Nanobody design against a lactoylglutathione lyase-related lyase

The target was a lactoylglutathione lyase-related lyase from Archaeoglobales.

Target sequence: MGREVEKIDHVVVAVKDAEKAMRFFSELLGIEFDEIGEERNWKFKSYMSPEGLELLVPTSEDSETAKFIEKRGEGLFALSFKVSDAEKIAKKAEEMGIRIIGKIEREGFKEIFLHPKDCFGIQILLTEYKDYHGCTVALAMERKEDKYI

Starting nanobody, numbered sequentially along the chain: EVQLLESGGGLVQPGGSLRLSCAASGRNASTYSMGWFRQAPGKGREFVATIRPFRDITYYGDSVKGRFTISRDNSKNTAYLQMNSLRAEDTAVYYCAALRVYRLGSKVLLRPRYWGQGTQVTVSS

In silico complex, binder last:
Amino acid sequence: MGREVEKIDHVVVAVKDAEKAMRFFSELLGIEFDEIGEERNWKFKSYMSPEGLELLVPTSEDSETAKFIEKRGEGLFALSFKVSDAEKIAKKAEEMGIRIIGKIEREGFKEIFLHPKDCFGIQILLTEYKDYHGCTVALAMERKEDKYI
Amino acid sequence: EVQLLESGGGLVQPGGSLRLSCAASGRNASTYSMGWFRQAPGKGREFVATIRPFRDITYYGDSVKGRFTISRDNSKNTAYLQMNSLRAEDTAVYYCAALRVYRLGSKVLLRPRYWGQGTQVTVSS
């Protein structure tokens, strides 16, 4: 029996200064972040930890991330659920009157964004991937210089 | 983006000591773990030691435990490797690294991101 939703996958925090935020969470919780890179369509830079914490920093004042920070301050921006079929759930969401903001799609990974005003003030992400850690895609992709001890 | 400036290598007799330094600068440099790997002639790079940012959590390679001590001065963003009781088999090029360190259950994953140019350490009579 397959589940439509497996788990909460990651949470997204919008911040003004990535270096400051990474220092804070490293000192408090002992976690480290990998730099995922820049999303040009949505105009943010992303940093991800294997524990499921993502930091977004706006790369433009007109980005949704920047507007969120201006209006509400730094804080929880989105909540991701790992799902088996993001498109199927997105279609159900539209039938329920929930607006789709957009999506990110690449090989083996899909994430569909639901509008926060239609979701109790929460931007819900429907995150679909085949491998173990979609929230840590950069970490899950082994690199030649990686070493286990 | 992260630059590593290394110093402190040289020639030393068996049983002697050396201290290596590595100063980090550049974007987000203060958020990286710092550490050393070494490479003896004809061999791959071997992990030596690392220290996490902000918290004094350290990891050591089995061959250097008890002899080497890694430390960090956060105000200078500089790591130090104190190498005591040196042996001939410690002869290698020592590379400072800025790396990410992840605890995954019982395993620790080291992911180097930036490398220094390397410093020769030679232990011989």

All structures and binding outcomes here were estimated by computation, and none has been measured.

1. In a word, the predicted effect of Leu104→Ile in the binder's CDR3 was neutral. Leucine had only grazed target Tyr148, and isoleucine grazed target Leu139 instead, while binder Leu110 lost its packing against target Lys147. Exchanging similar hydrophobic side chains at so loose a contact probably mattered little. The starting design remained the baseline, the best design so far.

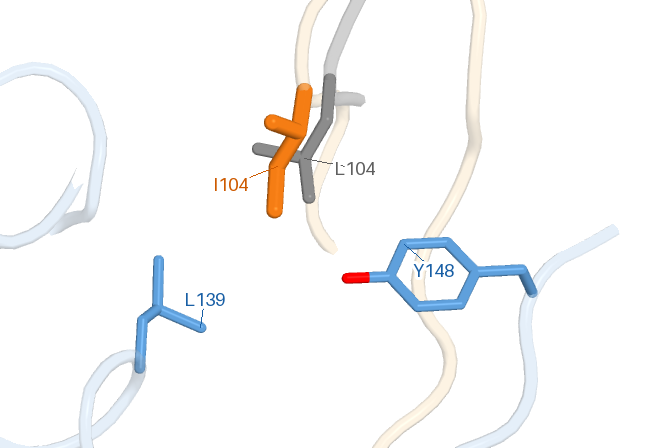
Binder Leu104→Ile, with the old side chain gray, the new one orange, and target Leu139 and Tyr148 blue. Throughout, dashed lines are the polar contacts of just the one model drawn; the description keeps to bonds found in a majority of the models.

2. Built from the baseline, the Ser30→Leu/Arg52→Val variant was predicted to be the weaker binder. In CDR1, Ser30 had hydrogen-bonded to target Glu19 and Arg23. In CDR2, Arg52 had formed a salt bridge with target Glu32 and a hydrogen bond to the backbone of target Gly30. The variant could not be placed reliably on the target. Hydrophobic side chains cannot make those bonds, so either substitution could have been responsible.

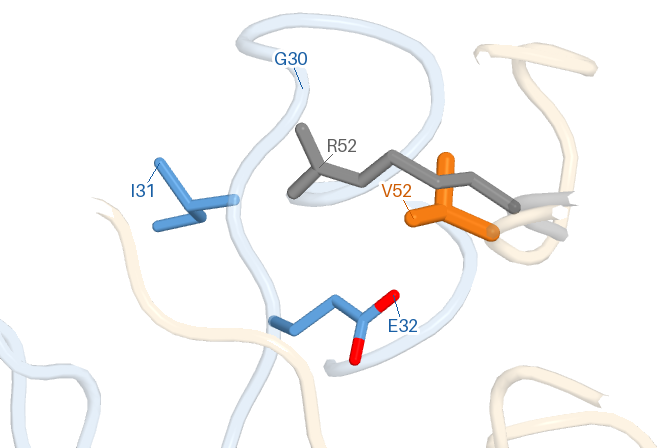
Binder Arg52→Val beside target Gly30, Ile31 and Glu32.

3. For Phe54→Leu in CDR2, predicted binding was lower than the baseline's. The phenyl ring had rested against Arg23, Ser26 and Glu27 on a target helix. No dependable pose emerged, but the smaller leucine may have covered that surface less well than a flat ring.

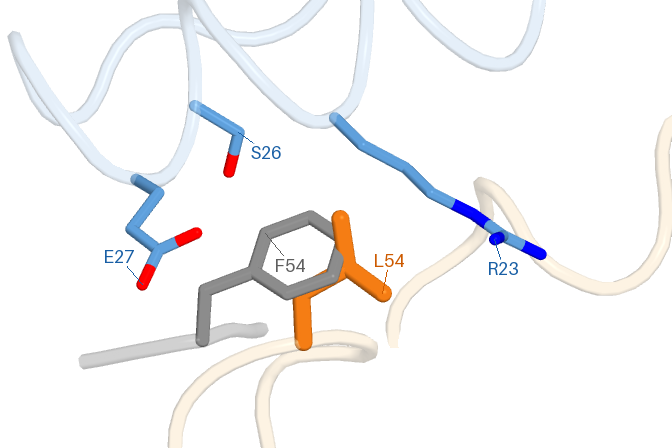
Binder Phe54→Leu beside target Arg23, Ser26 and Glu27.

4. In terms of modelled binding, Arg111→Glu in CDR3 was a large step backward. Arginine had made salt bridges with target Asp34 and Asp146 and hydrogen bonds to the target backbone at Ala138 and Met141, despite lying against the target's positive Arg143. The variant's placement was uncertain, but glutamate would presumably have lost those bonds and been repelled by both aspartates.

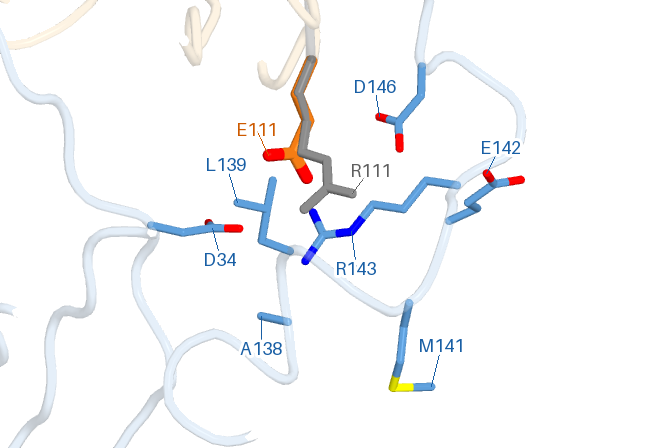
Binder Arg111→Glu laid onto the baseline pose, near target Asp34, Arg143 and Asp146.

5. The Arg111→Leu substitution seemed to hurt predicted binding, and the complex was not modelled with confidence. Leucine could offer neither a charge to the target's aspartates nor side-chain hydrogen bonds to its backbone. The penalty was smaller than with glutamate, which suggested that removing the positive charge was costly and reversing it costlier still.

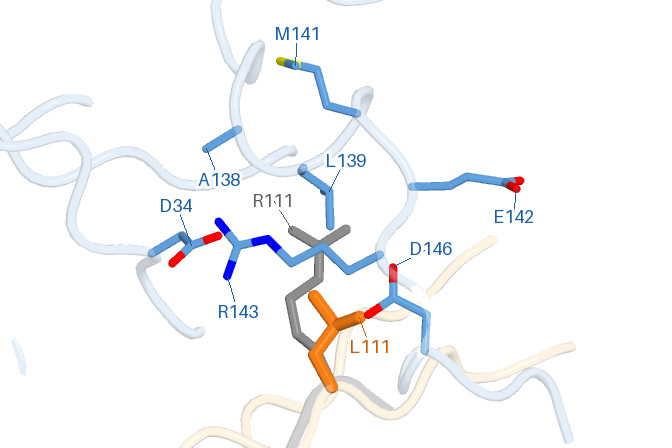
Binder Arg111→Leu laid onto the baseline pose, near target Asp34, Met141 and Asp146.

6. With Thr31→Tyr/Leu110→Gln, the predicted interaction was severely undermined. Thr31 in CDR1 had lain against target Glu19 and Met22. Leu110 in CDR3 had paired backbone to backbone with target Lys147 and packed against both that residue and target Ile149. Tyrosine may have crowded the helix, or polar glutamine may have suited the strand poorly. Without a trustworthy pose or separate variants, the cause stayed open.

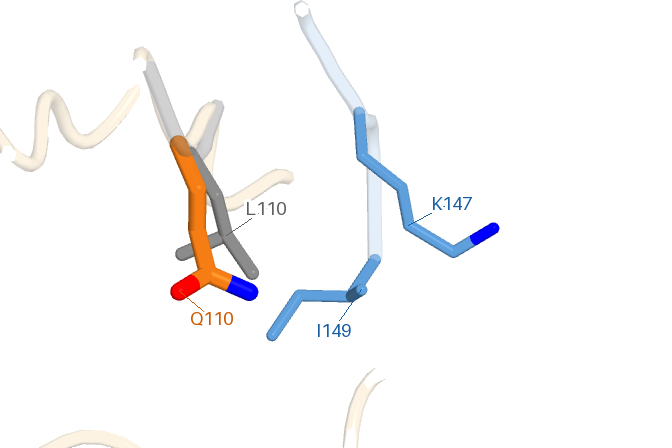
Binder Leu110→Gln laid onto the baseline pose, beside target Lys147 and Ile149.

7. The one-word prediction for Val101→Arg in CDR3 was worse. Valine had hydrogen-bonded to target Glu32 through its backbone, which arginine could also do in principle, so that contact did not explain the loss. The variant had no clear pose; perhaps the long, charged side chain was hard to accommodate.

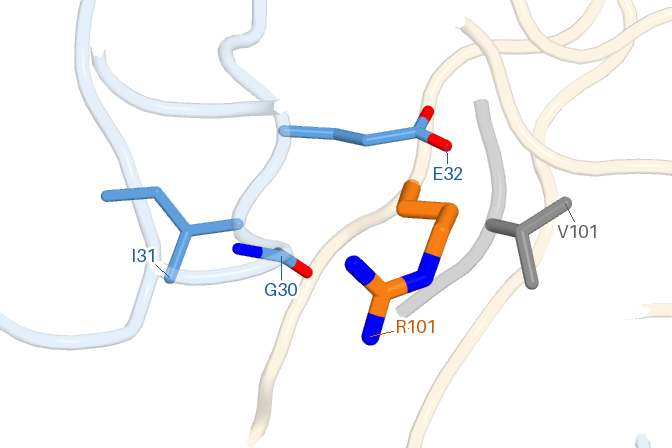
Binder Val101→Arg laid onto the baseline pose, near target Gly30, Ile31 and Glu32.

8. The Ala29→Lys/Arg111→Asp variant, made from the same baseline, was computed to be a much weaker binder. Ala29 in CDR1 had only brushed target Glu19, whereas Arg111 had bridged target Asp34 and Asp146. No reliable complex was obtained. Another acid facing those aspartates was the likely problem, although a contribution from the lysine could not be excluded.

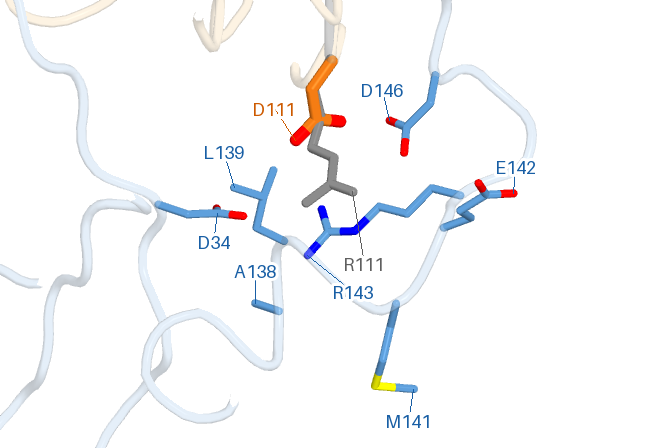
Binder Arg111→Asp laid onto the baseline pose, near target Asp34, Arg143 and Asp146.

9. For Ser33→Asp in CDR1, expected binding was lower. The serine had hydrogen-bonded to target Glu32. The new geometry was uncertain, but replacing a hydroxyl with a carboxylate probably turned a favorable contact into repulsion between negative charges.

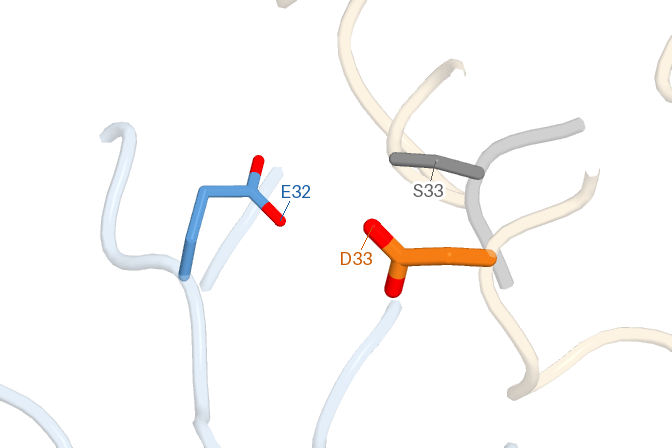
Binder Ser33→Asp beside target Glu32.

10. In predicted binding, Ala29→Leu/Phe54→His/Arg111→Tyr fell far behind the baseline. The substitutions altered a marginal contact with target Glu19, put a more polar ring at the position facing the target helix, and removed the charge that had paired with target Asp34 and Asp146. The binder could not be positioned with confidence. Earlier losses at binder positions 54 and 111 made both plausible causes.

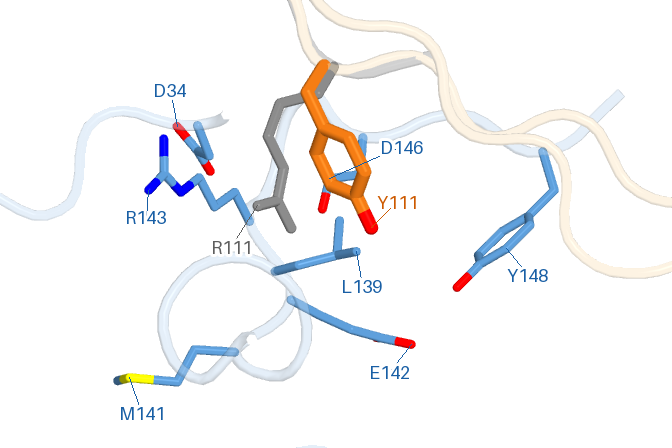
Binder Arg111→Tyr laid onto the baseline pose, near target Asp34, Asp146 and Tyr148.

11. The Val101→Ile/Val108→Ile pair in CDR3 seemed to help predicted binding, and this variant became the baseline. Like valine before it, Ile108 paired with the backbone of target Ile149 and packed against that residue. Ile101 only skimmed target Glu32, without the earlier backbone hydrogen bond, and binder Arg55 lost its packing on target Glu27. The contacts offered no clear reason for the gain. A larger side chain may have fitted target Ile149 better, but neither substitution was tested alone.

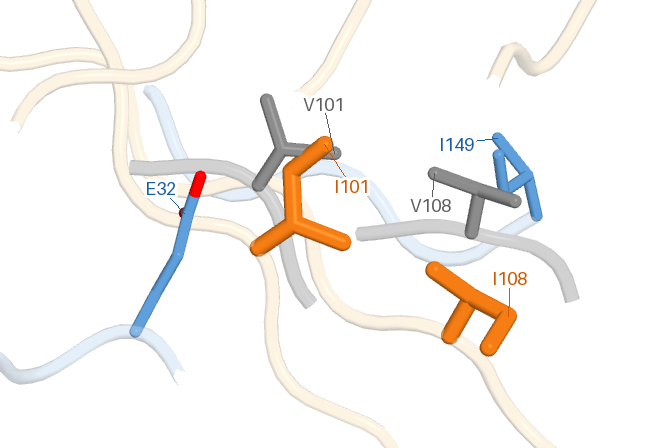
Binder Val101→Ile/Val108→Ile with target Glu32 and Ile149.

12. On the new baseline, the prediction for Leu104→Ile was best summed up as neutral. Leucine had packed against target Tyr148, while isoleucine settled against target Tyr132 and Leu139. One hydrophobic contact apparently compensated for another, and the substitution was not kept.

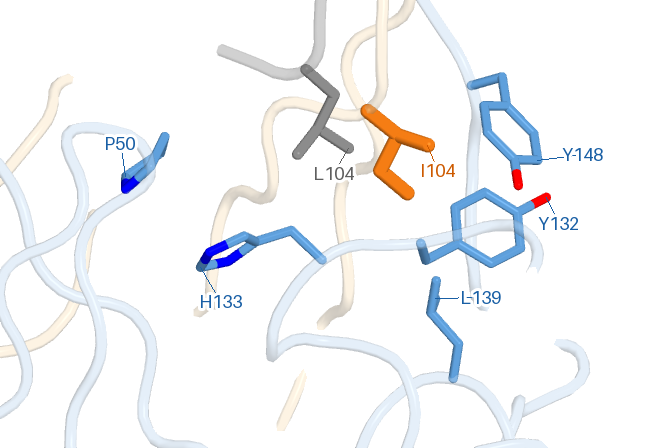
Binder Leu104→Ile among target Tyr132, Leu139 and Tyr148.

13. Built from that baseline, the Tyr102→His variant was predicted to be a far stronger binder and was carried forward. In CDR3, tyrosine had hydrogen-bonded to target Asp34 and packed against target Asp34, Pro50 and Leu139. Histidine kept the Asp34 and Pro50 contacts and exchanged Leu139 for target Glu32. Elsewhere, binder Asn28 gained packing with target Met22, binder Arg113 with target Arg143, and binder Arg55 gained a hydrogen bond to the backbone of target Leu28. The smaller polar ring may have suited this acidic patch and let neighboring loops sit closer.

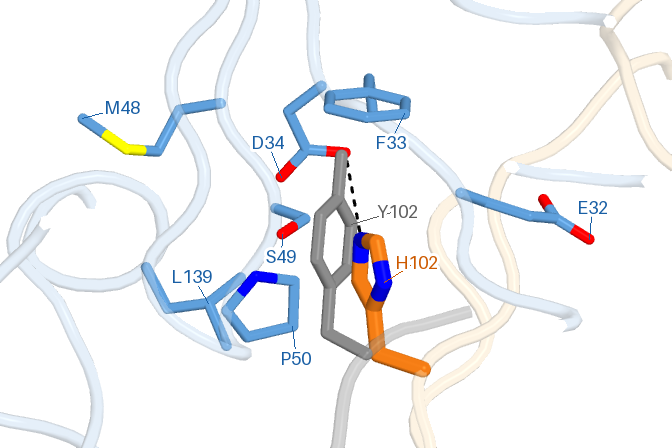
Binder Tyr102→His among target Glu32, Asp34, Pro50 and Leu139.

14. For His102→Asn/Leu104→His/Lys107→Leu, all in CDR3, computed binding was much lower. Asn102 touched target Asp34 without a hydrogen bond. Leu104 had by now rested on target Pro50 and Leu139, but His104 scarcely reached target Val137. Lys107 had packed against target Tyr148, whereas Leu107 only brushed it and target Ile149. The pose shifted, bringing new contacts such as a salt bridge from binder Arg52 to target Asp34, but breaking others, including the bond from binder Ser33 to target Glu32. The gains apparently could not offset a loosened CDR3.

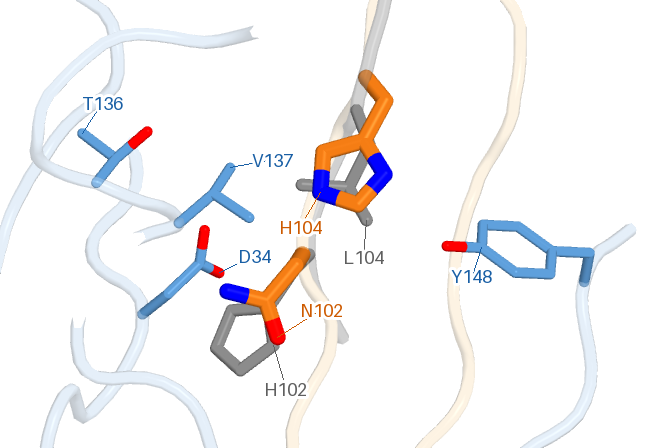
Binder His102→Asn/Leu104→His near target Asp34, Val137 and Tyr148, with the old binder laid onto the new pose.

15. In terms of predicted binding, Arg52→Tyr/Leu104→Val/Leu110→Tyr was a major setback. Tyrosine at position 52 could not preserve the salt bridge to target Glu32, valine shortened the side chain that had reached target Pro50 and Leu139, and tyrosine at 110 may have been too bulky beside target Lys147 and Ile149. No convincing pose was available to distinguish these explanations.

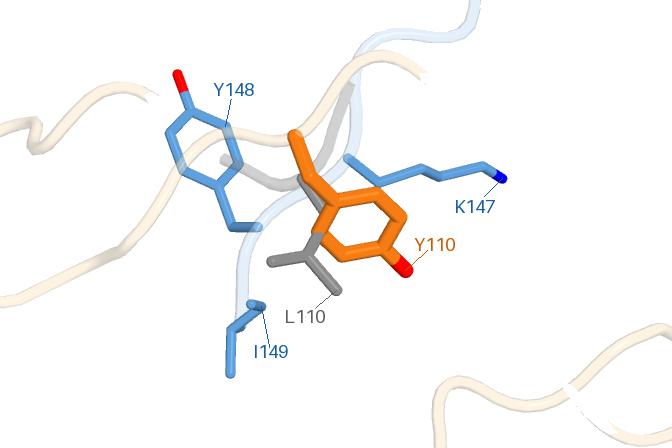
Binder Leu110→Tyr beside target Lys147, Tyr148 and Ile149.

16. The Arg27→Phe/Ser30→Val pair in CDR1 seemed to hurt modelled binding badly. Arg27 had sat near the like charge of target Lys45, and Ser30 had hydrogen-bonded to target Glu19. The variant's placement was unresolved. Any relief of repulsion may have been outweighed by loss of the serine hydroxyl, although the phenylalanine could itself have been harmful.

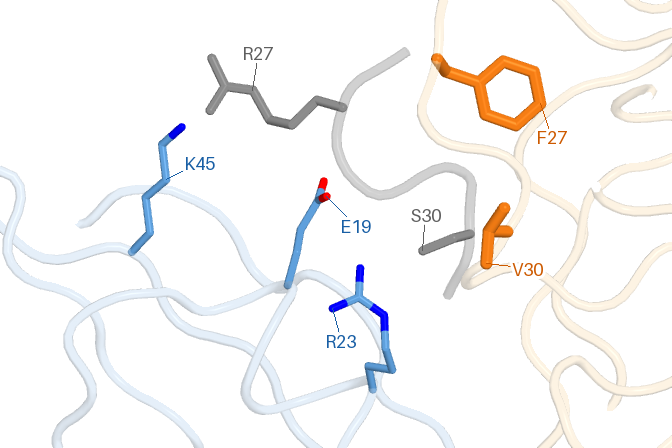
Binder Arg27→Phe/Ser30→Val with target Glu19, Arg23 and Lys45.

17. With Ile57→Thr/Ile101→Val/Leu104→Ile, the predicted interaction was reinforced, and the variant became the baseline. Position 57 in CDR2 had no stable target contact before or after. The restored Val101 made the backbone hydrogen bond to target Glu32 that Ile101 had also made in the preceding baseline. Position 104 traded packing on target Pro50 and Leu139 for light touches on target His133, Cys135 and Tyr148, and binder Tyr59 lost its packing with target Ile149. These contacts did not explain the improvement, and no single substitution could be credited.

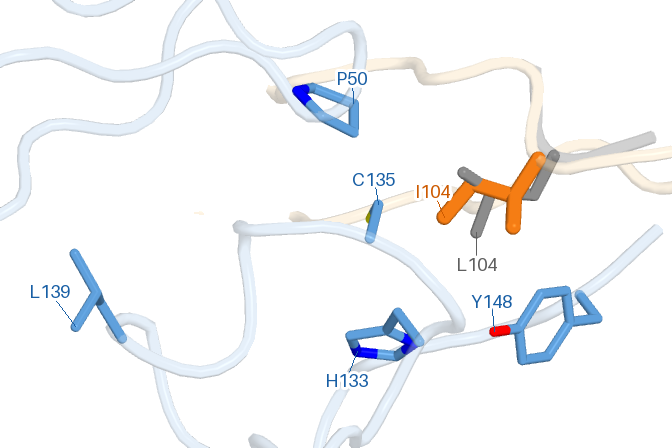
Binder Leu104→Ile among target Pro50, His133, Cys135, Leu139 and Tyr148.

That last variant was the best overall. It carried Ile57→Thr/Tyr102→His/Leu104→Ile/Val108→Ile relative to the start, had a confidently modelled interface, and was predicted to bind far better than the starting nanobody.

Final sequence: EVQLLESGGGLVQPGGSLRLSCAASGRNASTYSMGWFRQAPGKGREFVATIRPFRDTTYYGDSVKGRFTISRDNSKNTAYLQMNSLRAEDTAVYYCAALRVHRIGSKILLRPRYWGQGTQVTVSS

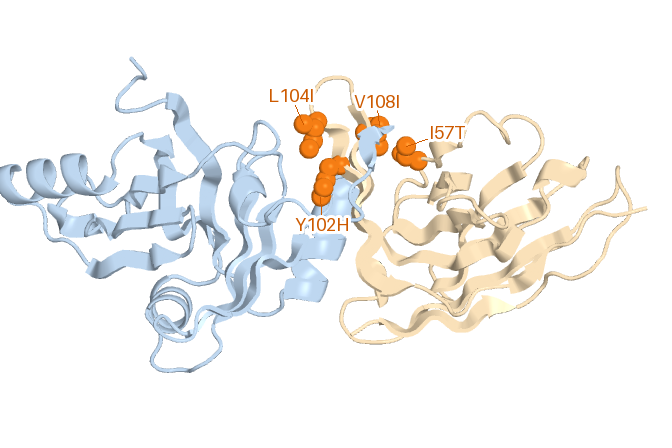
The final complex, with the target pale blue, the binder pale orange, and side chains that differ from the start as orange spheres.

Against this target, the predictions favored positive charges and hydrogen-bond donors facing its acidic residues. Binder Arg111 paired with target Asp34 and Asp146, binder Arg52 and Ser33 with target Glu32, and binder Ser30 with target Glu19. Histidine at binder position 102, against target Glu32, Asp34 and Pro50, gave the only gain traced to a single substitution.

The predictions also favored a phenyl ring at binder position 54 against the target helix, and aliphatic residues at 108 and 110, where CDR3 paired its backbone with the target strand from Lys147 to Ile149. Valine or isoleucine served at binder position 101, and leucine or isoleucine at 104. The clearest things to avoid were acids at binder positions 33 and 111, loss of the positive charge at 111, arginine at 101 and leucine at 54. Replacing binder Ser30, Arg52 or Leu110 was also disfavored, though only in variants that carried other substitutions too.